# Mutational Analysis of a Two-Helix Minibinder against a Histidine-Containing Phosphotransfer Protein

## The chemical problem

The target is a histidine-containing phosphotransfer protein from the 50 kb inversion clade of plants, a member of a family that relays phosphoryl groups in two-component signaling. The chosen site is almost entirely helical and chemically mixed. A greasy strip of isoleucine, leucine and methionine runs through it, with arginines at one end and acidic residues at the other. A binder must therefore bury hydrophobic side chains in the middle while placing the correct charge at each end. All structures and outcomes below were computed, not measured: they are what a structure prediction model expects, and real binding may differ.

Target sequence: MTMAILKGLMQGYLSALLDEGVVNDRFNAIVCLNNTVERRERVVQQIETYFADVDMILTEISLDVDNSAFDFSRLASLARQIEEKSDRNWYINAGKWGRILFDYRTVEALRGIGAEHMRLACPEFIKACDEMNKRMLSRTLLWVKHEFANTKRKLEAFVQMERRIIRLERSNSSN

Starting binder sequence: MKKKIAKILRRIDRLFKAFIDFIDAVKKESDSDDEEDKEDLKFIAKVILEQFKELIKKFKELLKKQ

The two are predicted to dock like this:
Amino acid sequence: MTMAILKGLMQGYLSALLDEGVVNDRFNAIVCLNNTVERRERVVQQIETYFADVDMILTEISLDVDNSAFDFSRLASLARQIEEKSDRNWYINAGKWGRILFDYRTVEALRGIGAEHMRLACPEFIKACDEMNKRMLSRTLLWVKHEFANTKRKLEAFVQMERRIIRLERSNSSN
Amino acid sequence: MKKKIAKILRRIDRLFKAFIDFIDAVKKESDSDDEEDKEDLKFIAKVILEQFKELIKKFKELLKKQ
Repeated sequence: MTMAILKGLMQGYLSALLDEGVVNDRFNAIVCLNNTVERRERVVQQIETYFADVDMILTEISLDVDNSAFDFSRLASLARQIEEKSDRNWYINAGKWGRILFDYRTVEALRGIGAEHMRLACPEFIKACDEMNKRMLSRTLLWVKHEFANTKRKLEAFVQMERRIIRLERSNSSN
Repeated sequence: MKKKIAKILRRIDRLFKAFIDFIDAVKKESDSDDEEDKEDLKFIAKVILEQFKELIKKFKELLKKQ
């Protein structure tokens, strides 16, 4: 009863994140293959690794900006790392990657998590770095930080639901 | 705009149905002394409330754009 309710609530929440554009079809593909406790745990680990990696990179960018010692090439490189971890558009390469999308282990090894709002925010920061525009860089940094905080808050809610489902599924296996 | 409102109303309907299932679960678990059952129900209640709050906020935003 309670596990079925929670799975339904999670599916509705996922649909809302997709409609809002917070996550994309790559994230949905990863979650849709999520039928075992092991796969659920891997999804949670992948999301938490994304949070830790992006938080660390954004902290480094913020320190550099706060110190006013700008290395625009390095800042752009750090932002490209965030962009790659946030997503690649799988449909552009569907012919090459279509078979890989159904292999969860391959997806985990090659790709980001499908955080679409973060993917869309990073190019503007990179553009500011390329133009050596400190005002635009500061403005776009605030935007990227805002999108990360929003994405993290929303995906943490998803992770909490996943962790509860994992616990319930393990309890049912023991019984 | 009209499709966006209909979509939000459909999501509210799904949440209401989940709330009814939640009430049924509370009735069935009323005789249980299991601490984990109580925590599961508390978590589900929190999730339902948070999702209703988010949908109401989005509905208000759509009405402001008129």

The starting binder is a 66-residue minibinder that met the site with two helices. On helix 2, Phe43, Ile44, Val47 and Ile48 covered the greasy strip, Glu36 and Asp40 paired with the target's Arg167 and Arg164, and Lys58 paired with the target's Glu20. Helix 1 contributed Arg11, Ala18 and Asp21. In each section below, the parent is the best design up to that point.

## E36N

Binder residue Glu36, near the start of helix 2, formed a salt bridge with target Arg167. When E36N was modeled, the predicted complex with the target was essentially unaffected, and the parent was kept. Asn36 only grazed Arg167. The neutral side chain gave up the charge pairing, but Asp40 also engages Arg167, which may be why the loss cost so little.

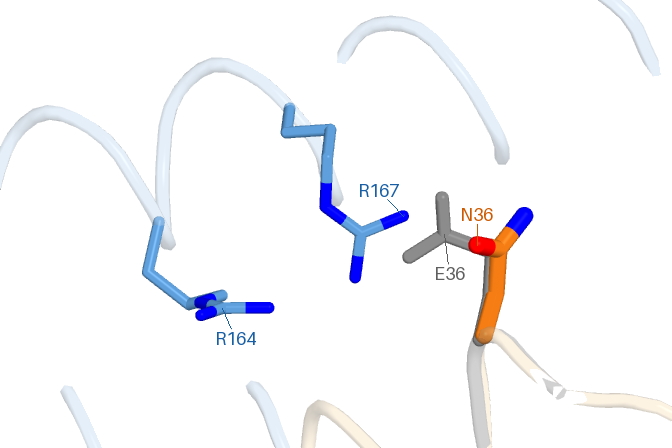
Close-up of E36N, with the old side chain in gray, the new one in orange and target residues Arg164 and Arg167 in blue. Each close-up shows one of several predicted models, with close polar atoms joined by dashes; the discussion ignores those that don't recur across predictions.

## R11K, I44M and V47M

On helix 1, Arg11 packed against target Ala16. On helix 2, Ile44 covered Thr2 and Ile5, and Val47 covered Leu9 and Met161. Consider these three mutations together: relative to the parent, the predicted affinity for the target was lowered, and the design was not carried forward. The model gave no reliable placement for the new side chains, so the contacts do not explain the loss, nor can it be assigned to one mutation.

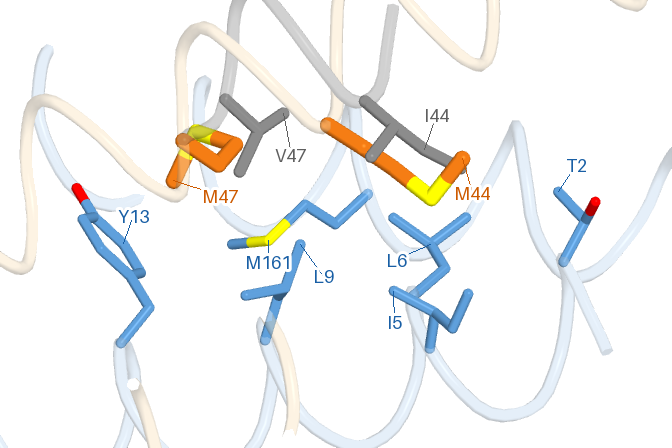
Close-up of I44M and V47M, with target residues Thr2, Ile5, Leu6, Leu9, Tyr13 and Met161.

## D21S

Asp21, on helix 1, rested against target Ile5. The predicted outcome of D21S for engagement of the target was no real change, and the parent stayed in place. Ser21 kept the contact with Ile5, and nearby Ala25 gained one with Met1. The acid had no charged partner on the target, so replacing it with a small neutral side chain probably sacrificed little.

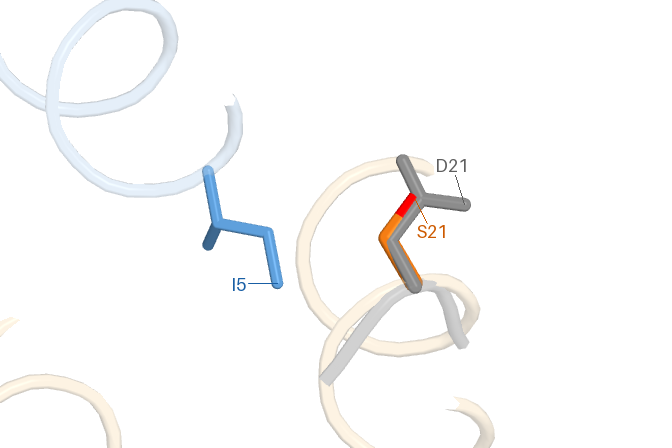
Close-up of D21S beside target residue Ile5.

## K7Y, I44Q and Q51V

Lys7, on helix 1, made only slight contact with target Asp19. On helix 2, Ile44 packed on Thr2 and Ile5, and Gln51 packed on Tyr13. The predicted affinity of the triple variant came out far behind the parent, which was retained. No trustworthy pose was obtained. I44Q put a polar amide where the target presents greasy surface, a plausible contributor, although the three mutations were not separated.

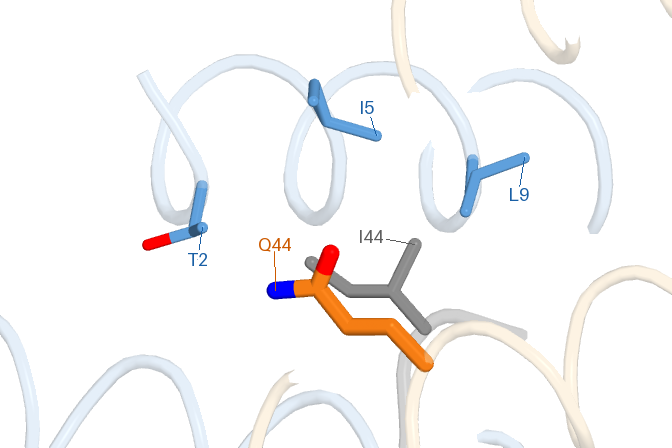
Close-up of I44Q, with the variant laid onto the earlier design's pose, near target residues Thr2, Ile5 and Leu9.

## K7E, R11L and V47L

This design changed Lys7 and Arg11 on helix 1, which lay near target Asp19 and Ala16 respectively, and Val47 on helix 2, which packed on Leu9 and Met161. Binding of the triple variant was predicted to be much weaker than that of the parent, and it was dropped. Its interface could not be placed with confidence. K7E brought a negative charge toward acidic Asp19, so repulsion may have contributed, but the mutations cannot be ranked.

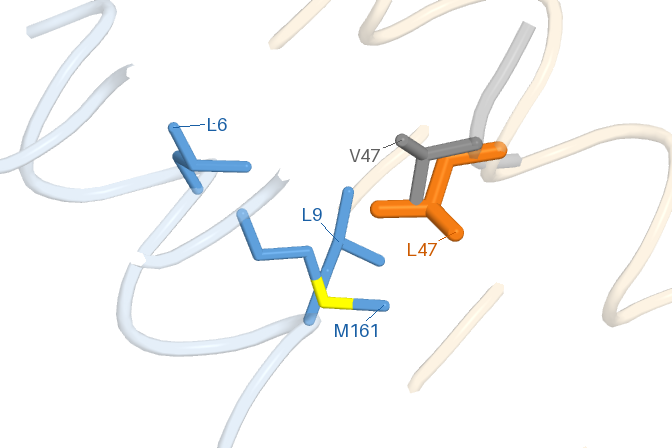
Close-up of V47L, with target residues Leu6, Leu9 and Met161.

## F43W

Phe43, on helix 2, sat among target residues Leu6, Gln160, Met161 and Arg164. Mutant F43W was classified as strongly affinity-reducing by prediction, and the parent was kept. The model did not settle on a dependable pose. Tryptophan is aromatic too, but considerably larger, so the likeliest inference is that the space around position 43 does not accept the extra bulk.

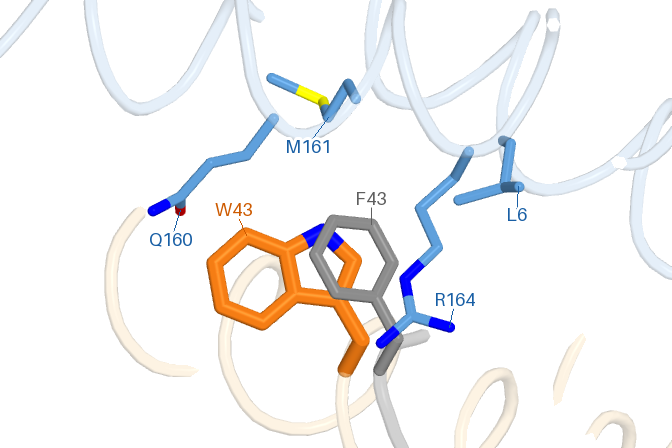
Close-up of F43W, with target residues Leu6, Gln160, Met161 and Arg164.

## A25G

Ala25, toward the end of helix 1, lightly touched target Thr2 and Ile5. When A25G was modeled, the predicted complex was heavily destabilized, and the mutation was not adopted. The pose was uncertain. Losing one methyl group from a light contact hardly accounts for so large a drop; glycine's tendency to loosen helices is a possible cause that the contacts cannot confirm.

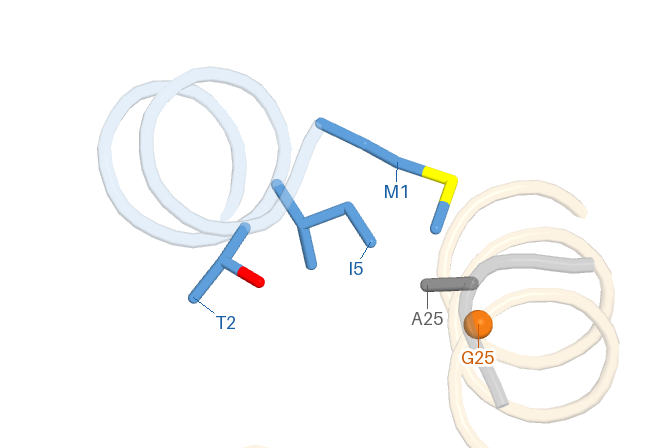
Close-up of A25G, with target residues Met1, Thr2 and Ile5.

## K2I, E50M and E54Y

Lys2, on helix 1, and Glu50, on helix 2, had no steady contact with the target. Glu54, farther along helix 2, sat close to target Glu20, a pairing of like charges. Consider the three mutations together: relative to the parent, the predicted affinity was raised, and this design became the new parent. Met50 packed on Tyr13. Tyr54 packed on Ala16 and hydrogen-bonded to its backbone and to Glu20. Ile2 still had no steady contact. Relief of the acid-acid clash at position 54 is a reasonable explanation, but the gain belongs to the set.

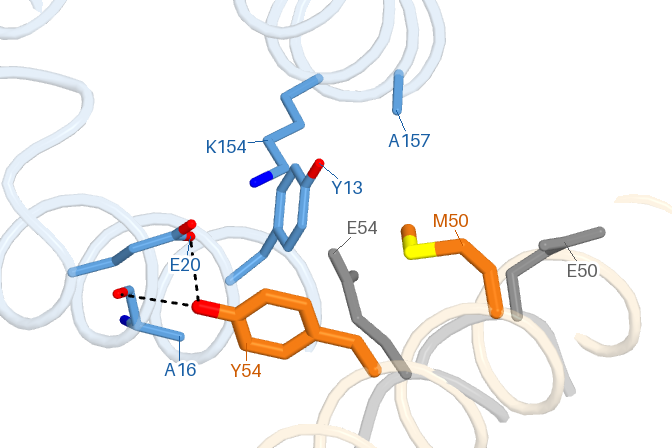
Close-up of E54Y and E50M, with target residues Tyr13, Ala16, Glu20, Lys154 and Ala157.

## E39S

Glu39, on helix 2, made marginal contact with target Arg164. The predicted outcome of E39S for engagement was no appreciable change, and the parent remained. Ser39 hydrogen-bonded to Arg164. Elsewhere, Ile44 gained contacts with Leu6 and Leu9 and Tyr54 a hydrogen bond to Asp19, while Lys7 lost its salt bridge with Asp19 and Arg11 its contacts with Ser15 and Ala16. These gains and losses may roughly have offset one another.

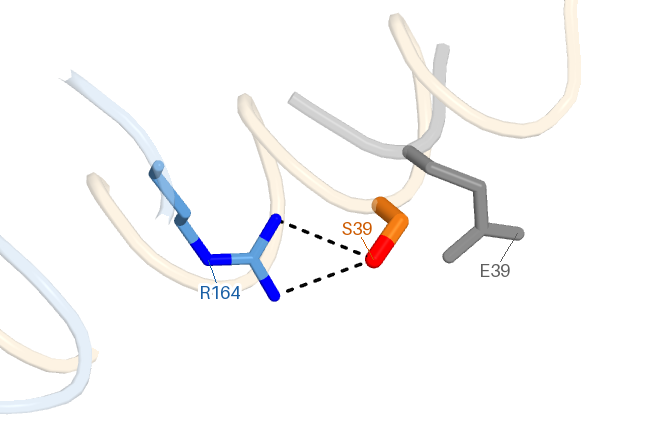
Close-up of E39S beside target residue Arg164.

## F43S

Phe43 still packed on target Leu6, Gln160, Met161 and Arg164. The predicted affinity of the F43S variant came out far behind the parent, which was kept. No confident placement emerged. Serine is small and polar, so it probably left the hydrophobic surface at Leu6 and Met161 uncovered.

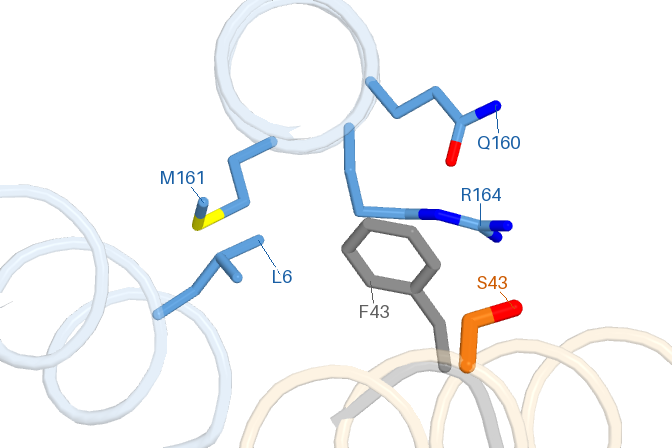
Close-up of F43S, with the variant laid onto the earlier design's pose, near target residues Leu6, Gln160, Met161 and Arg164.

## I44A and M50E

Ile44 packed on target Thr2 and Ile5, and Met50, one of the newer residues on helix 2, packed on Tyr13. Binding of the double variant was predicted to be far weaker than that of the parent, and it was rejected. The model offered no clear pose. Both changes removed hydrophobic surface, a likely cause, although their shares are unknown.

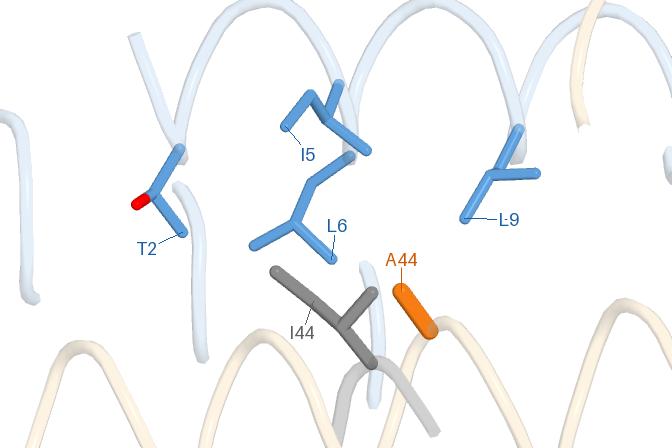
Close-up of I44A, with target residues Thr2, Ile5, Leu6 and Leu9.

## A18I and V47I

Ala18, on helix 1, packed on target Leu9, and Val47, across on helix 2, packed on Leu9 and Met161. The double mutant was classified as affinity-enhancing by prediction and became the new parent. Ile18 reached Gly8 as well as Leu9, whereas Ile47 kept Leu9 but not Met161. Ile44 gained Leu6, and Tyr54 gained a hydrogen bond to Asp19 and packing on Glu20; Lys7 lost its salt bridge with Asp19, and Arg11 its contacts with Ser15 and Ala16. Added aliphatic bulk beside Leu9 may have helped, but the two mutations were not tested apart.

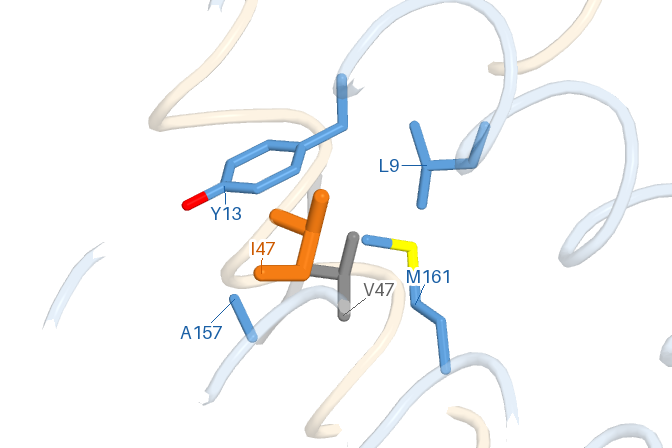
Close-up of V47I, with target residues Leu9, Tyr13, Ala157 and Met161.

## R11S, F22N and Q51M

In this parent, Arg11 formed a salt bridge with target Asp19, Phe22 on helix 1 brushed Ile5, and Gln51 on helix 2 packed on Tyr13. When the three mutations were modeled together, the predicted complex was severely destabilized, and the parent stayed. The new side chains had no reliable pose. R11S removed the positive charge facing Asp19, which may be part of the explanation.

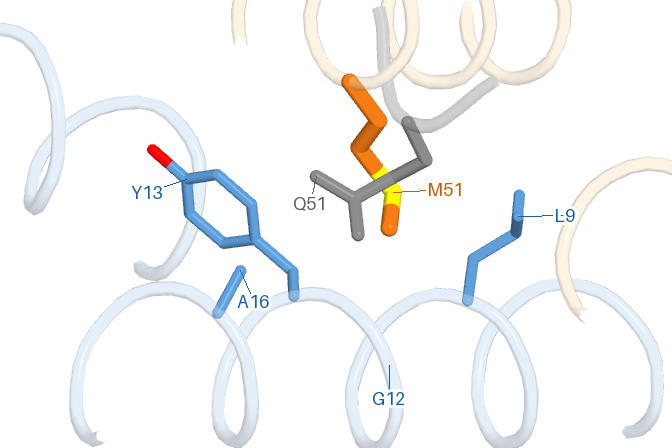
Close-up of Q51M, with target residues Leu9, Gly12, Tyr13 and Ala16.

## L15M and F43G

Leu15, on helix 1, only skimmed target Leu9, while Phe43 retained its contacts with Leu6, Gln160, Met161 and Arg164. Consider L15M with F43G: relative to the parent, the predicted affinity was greatly lowered, and the pair was discarded. The pose was unclear. Glycine has no side chain with which to cover Leu6 and Met161, so F43G is the likelier source, although L15M was not tested alone.

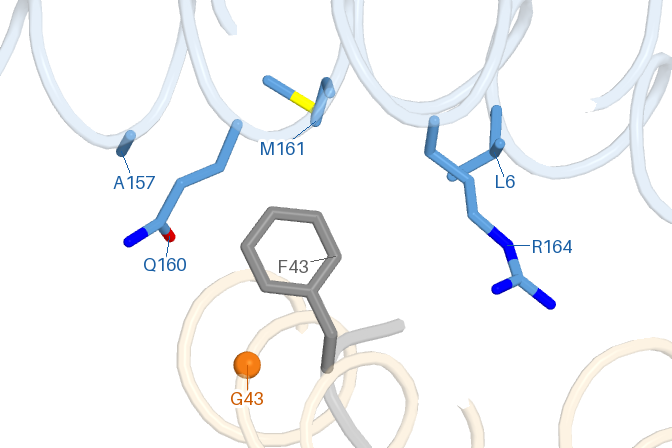
Close-up of F43G, with target residues Leu6, Ala157, Gln160, Met161 and Arg164.

## E39R, D40E and I47T

All three positions lie on helix 2. Glu39 grazed target Arg164, Asp40 held salt bridges to Arg164 and Arg167, and Ile47 packed on Leu9. The predicted outcome for engagement was a large loss, and the parent was kept. Glu40 preserved both salt bridges and Thr47 still met Leu9, but Arg39 found no steady contact. Gln51 exchanged Tyr13 for Gly12 and the backbone of Leu9, Glu36 no longer packed on Arg167, and Phe43 lost Gln160. E39R placed positive charge near Arg164, so repulsion is one possible cause within the set.

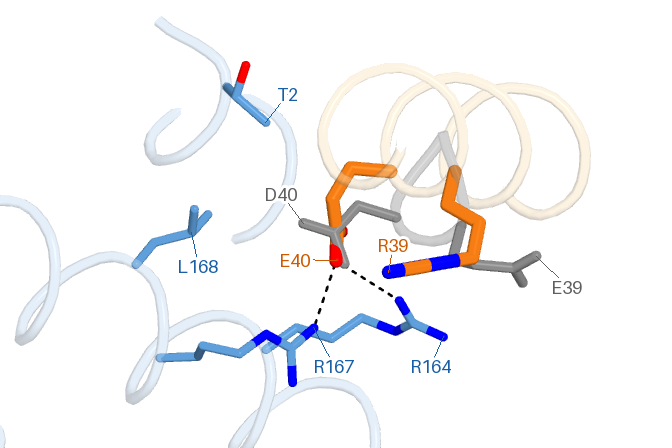
Close-up of D40E and E39R, with target residues Thr2, Arg164, Arg167 and Leu168.

## R14F

Arg14, on helix 1, had no steady contact with the target. The predicted affinity of the R14F variant came out behind the parent, and the mutation was not kept. Phe14 did pack on Gly8, but Tyr54 lost its hydrogen bond to Asp19. Whether that lost bond accounts for the decline is uncertain; the new contact evidently did not compensate.

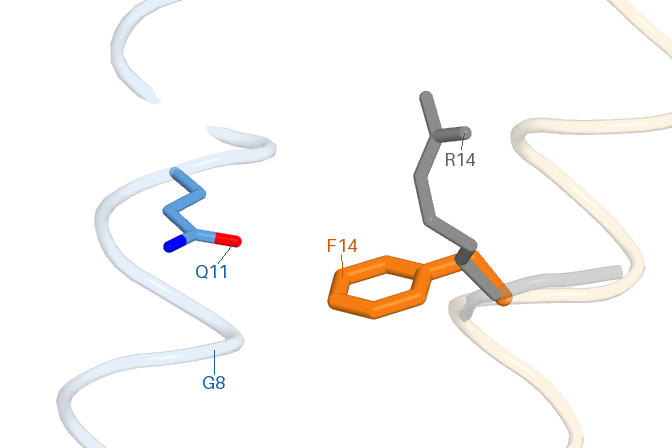
Close-up of R14F, with target residues Gly8 and Gln11.

## I47M

Ile47, at the center of helix 2, packed on target Leu9. Binding of the I47M variant was predicted to be stronger than that of the parent, and it became the new parent. Met47 packed on Tyr13 and Met161, and Gln51 gained a hydrogen bond to the backbone of Leu9. The longer, flexible methionine probably reached hydrophobic surface that isoleucine had left open.

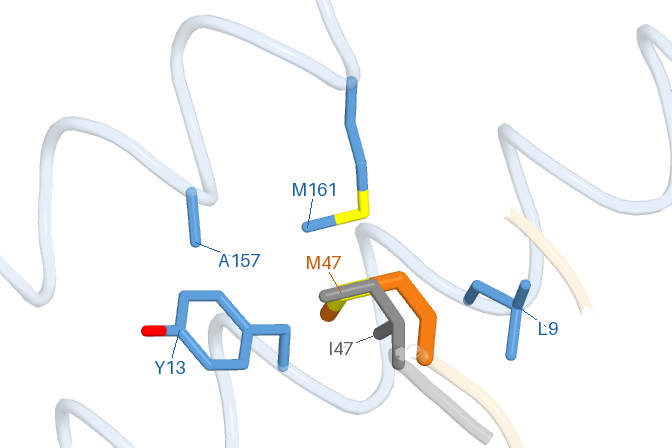
Close-up of I47M, with target residues Leu9, Tyr13, Ala157 and Met161.

## R11K, R14F and E36D

Arg11 formed a salt bridge with target Asp19, Arg14 had no steady contact, and Glu36 both packed on and paired with Arg167. The triple mutant was classified as affinity-reducing by prediction, and the parent was retained. Lys11 kept the salt bridge and added a hydrogen bond to Ser15, Phe14 packed on Gly8, and Met47 gained Ala157. Asp36 lost its salt bridge, perhaps because its side chain is shorter, and Tyr54 lost its hydrogen bond to Asp19. R14F had also been unfavorable alone, so it may carry part of the loss.

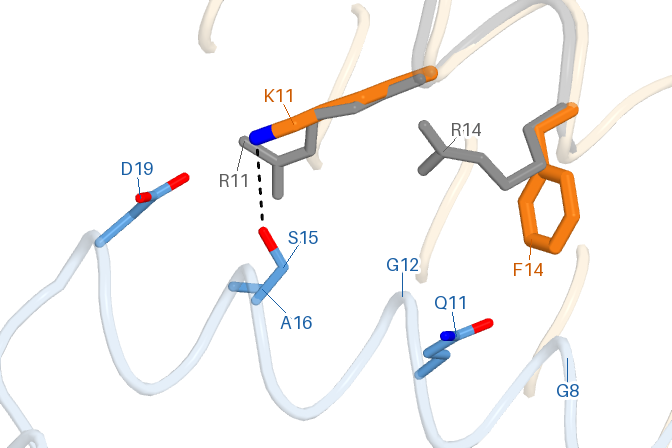
Close-up of R11K and R14F, with target residues Gly8, Gln11, Gly12, Ser15, Ala16 and Asp19.

## The best design

The best design was the I47M variant. It differs from the start by K2I, A18I, V47M, E50M and E54Y, and its predicted affinity was far better than that of the starting binder.

Final binder sequence: MIKKIAKILRRIDRLFKIFIDFIDAVKKESDSDDEEDKEDLKFIAKMILMQFKYLIKKFKELLKKQ

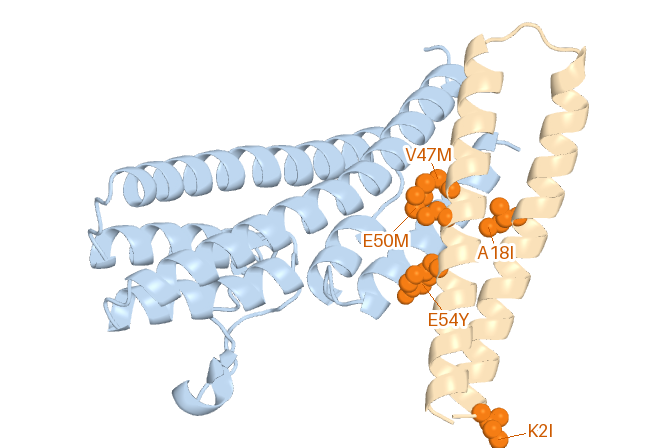
The whole final complex, with the target in pale blue, the binder in pale orange and the side chains that differ from the start as orange spheres.

## What this target wants from a binder

The predictions favor a hydrophobic center on helix 2. Position 43 had the clearest requirement: phenylalanine filled the space among Leu6, Gln160, Met161 and Arg164, while tryptophan and serine each brought large losses alone, as did glycine alongside L15M. Isoleucine appears best kept at position 44, although its replacements were tested only in combinations. Position 47 depended on context: methionine was favorable in the later design but had been part of a losing set earlier, and sets containing leucine or threonine fared badly.

Around this center, the predictions favor isoleucine at 18 and methionine at 50, with the caution that each arrived with other mutations. Tyrosine at 54, which came in the same set as Met50, suits the acidic end near Asp19 and Glu20 better on chemical grounds than the original glutamate.

Charge should complement the target. Acids at 36 and 40 face Arg164 and Arg167, though neutral asparagine at 36 cost little in the starting design. A basic residue at 11 can pair with Asp19, and arginine is the safer choice, since every set that replaced it lost ground.

The predictions advise against glycine at 25 and phenylalanine at 14. They also give reason for caution about adding acid near Asp19 or positive charge near Arg164, though both were seen only within larger sets. Positions 21 and 39 tolerated serine, leaving some room for change at the edges.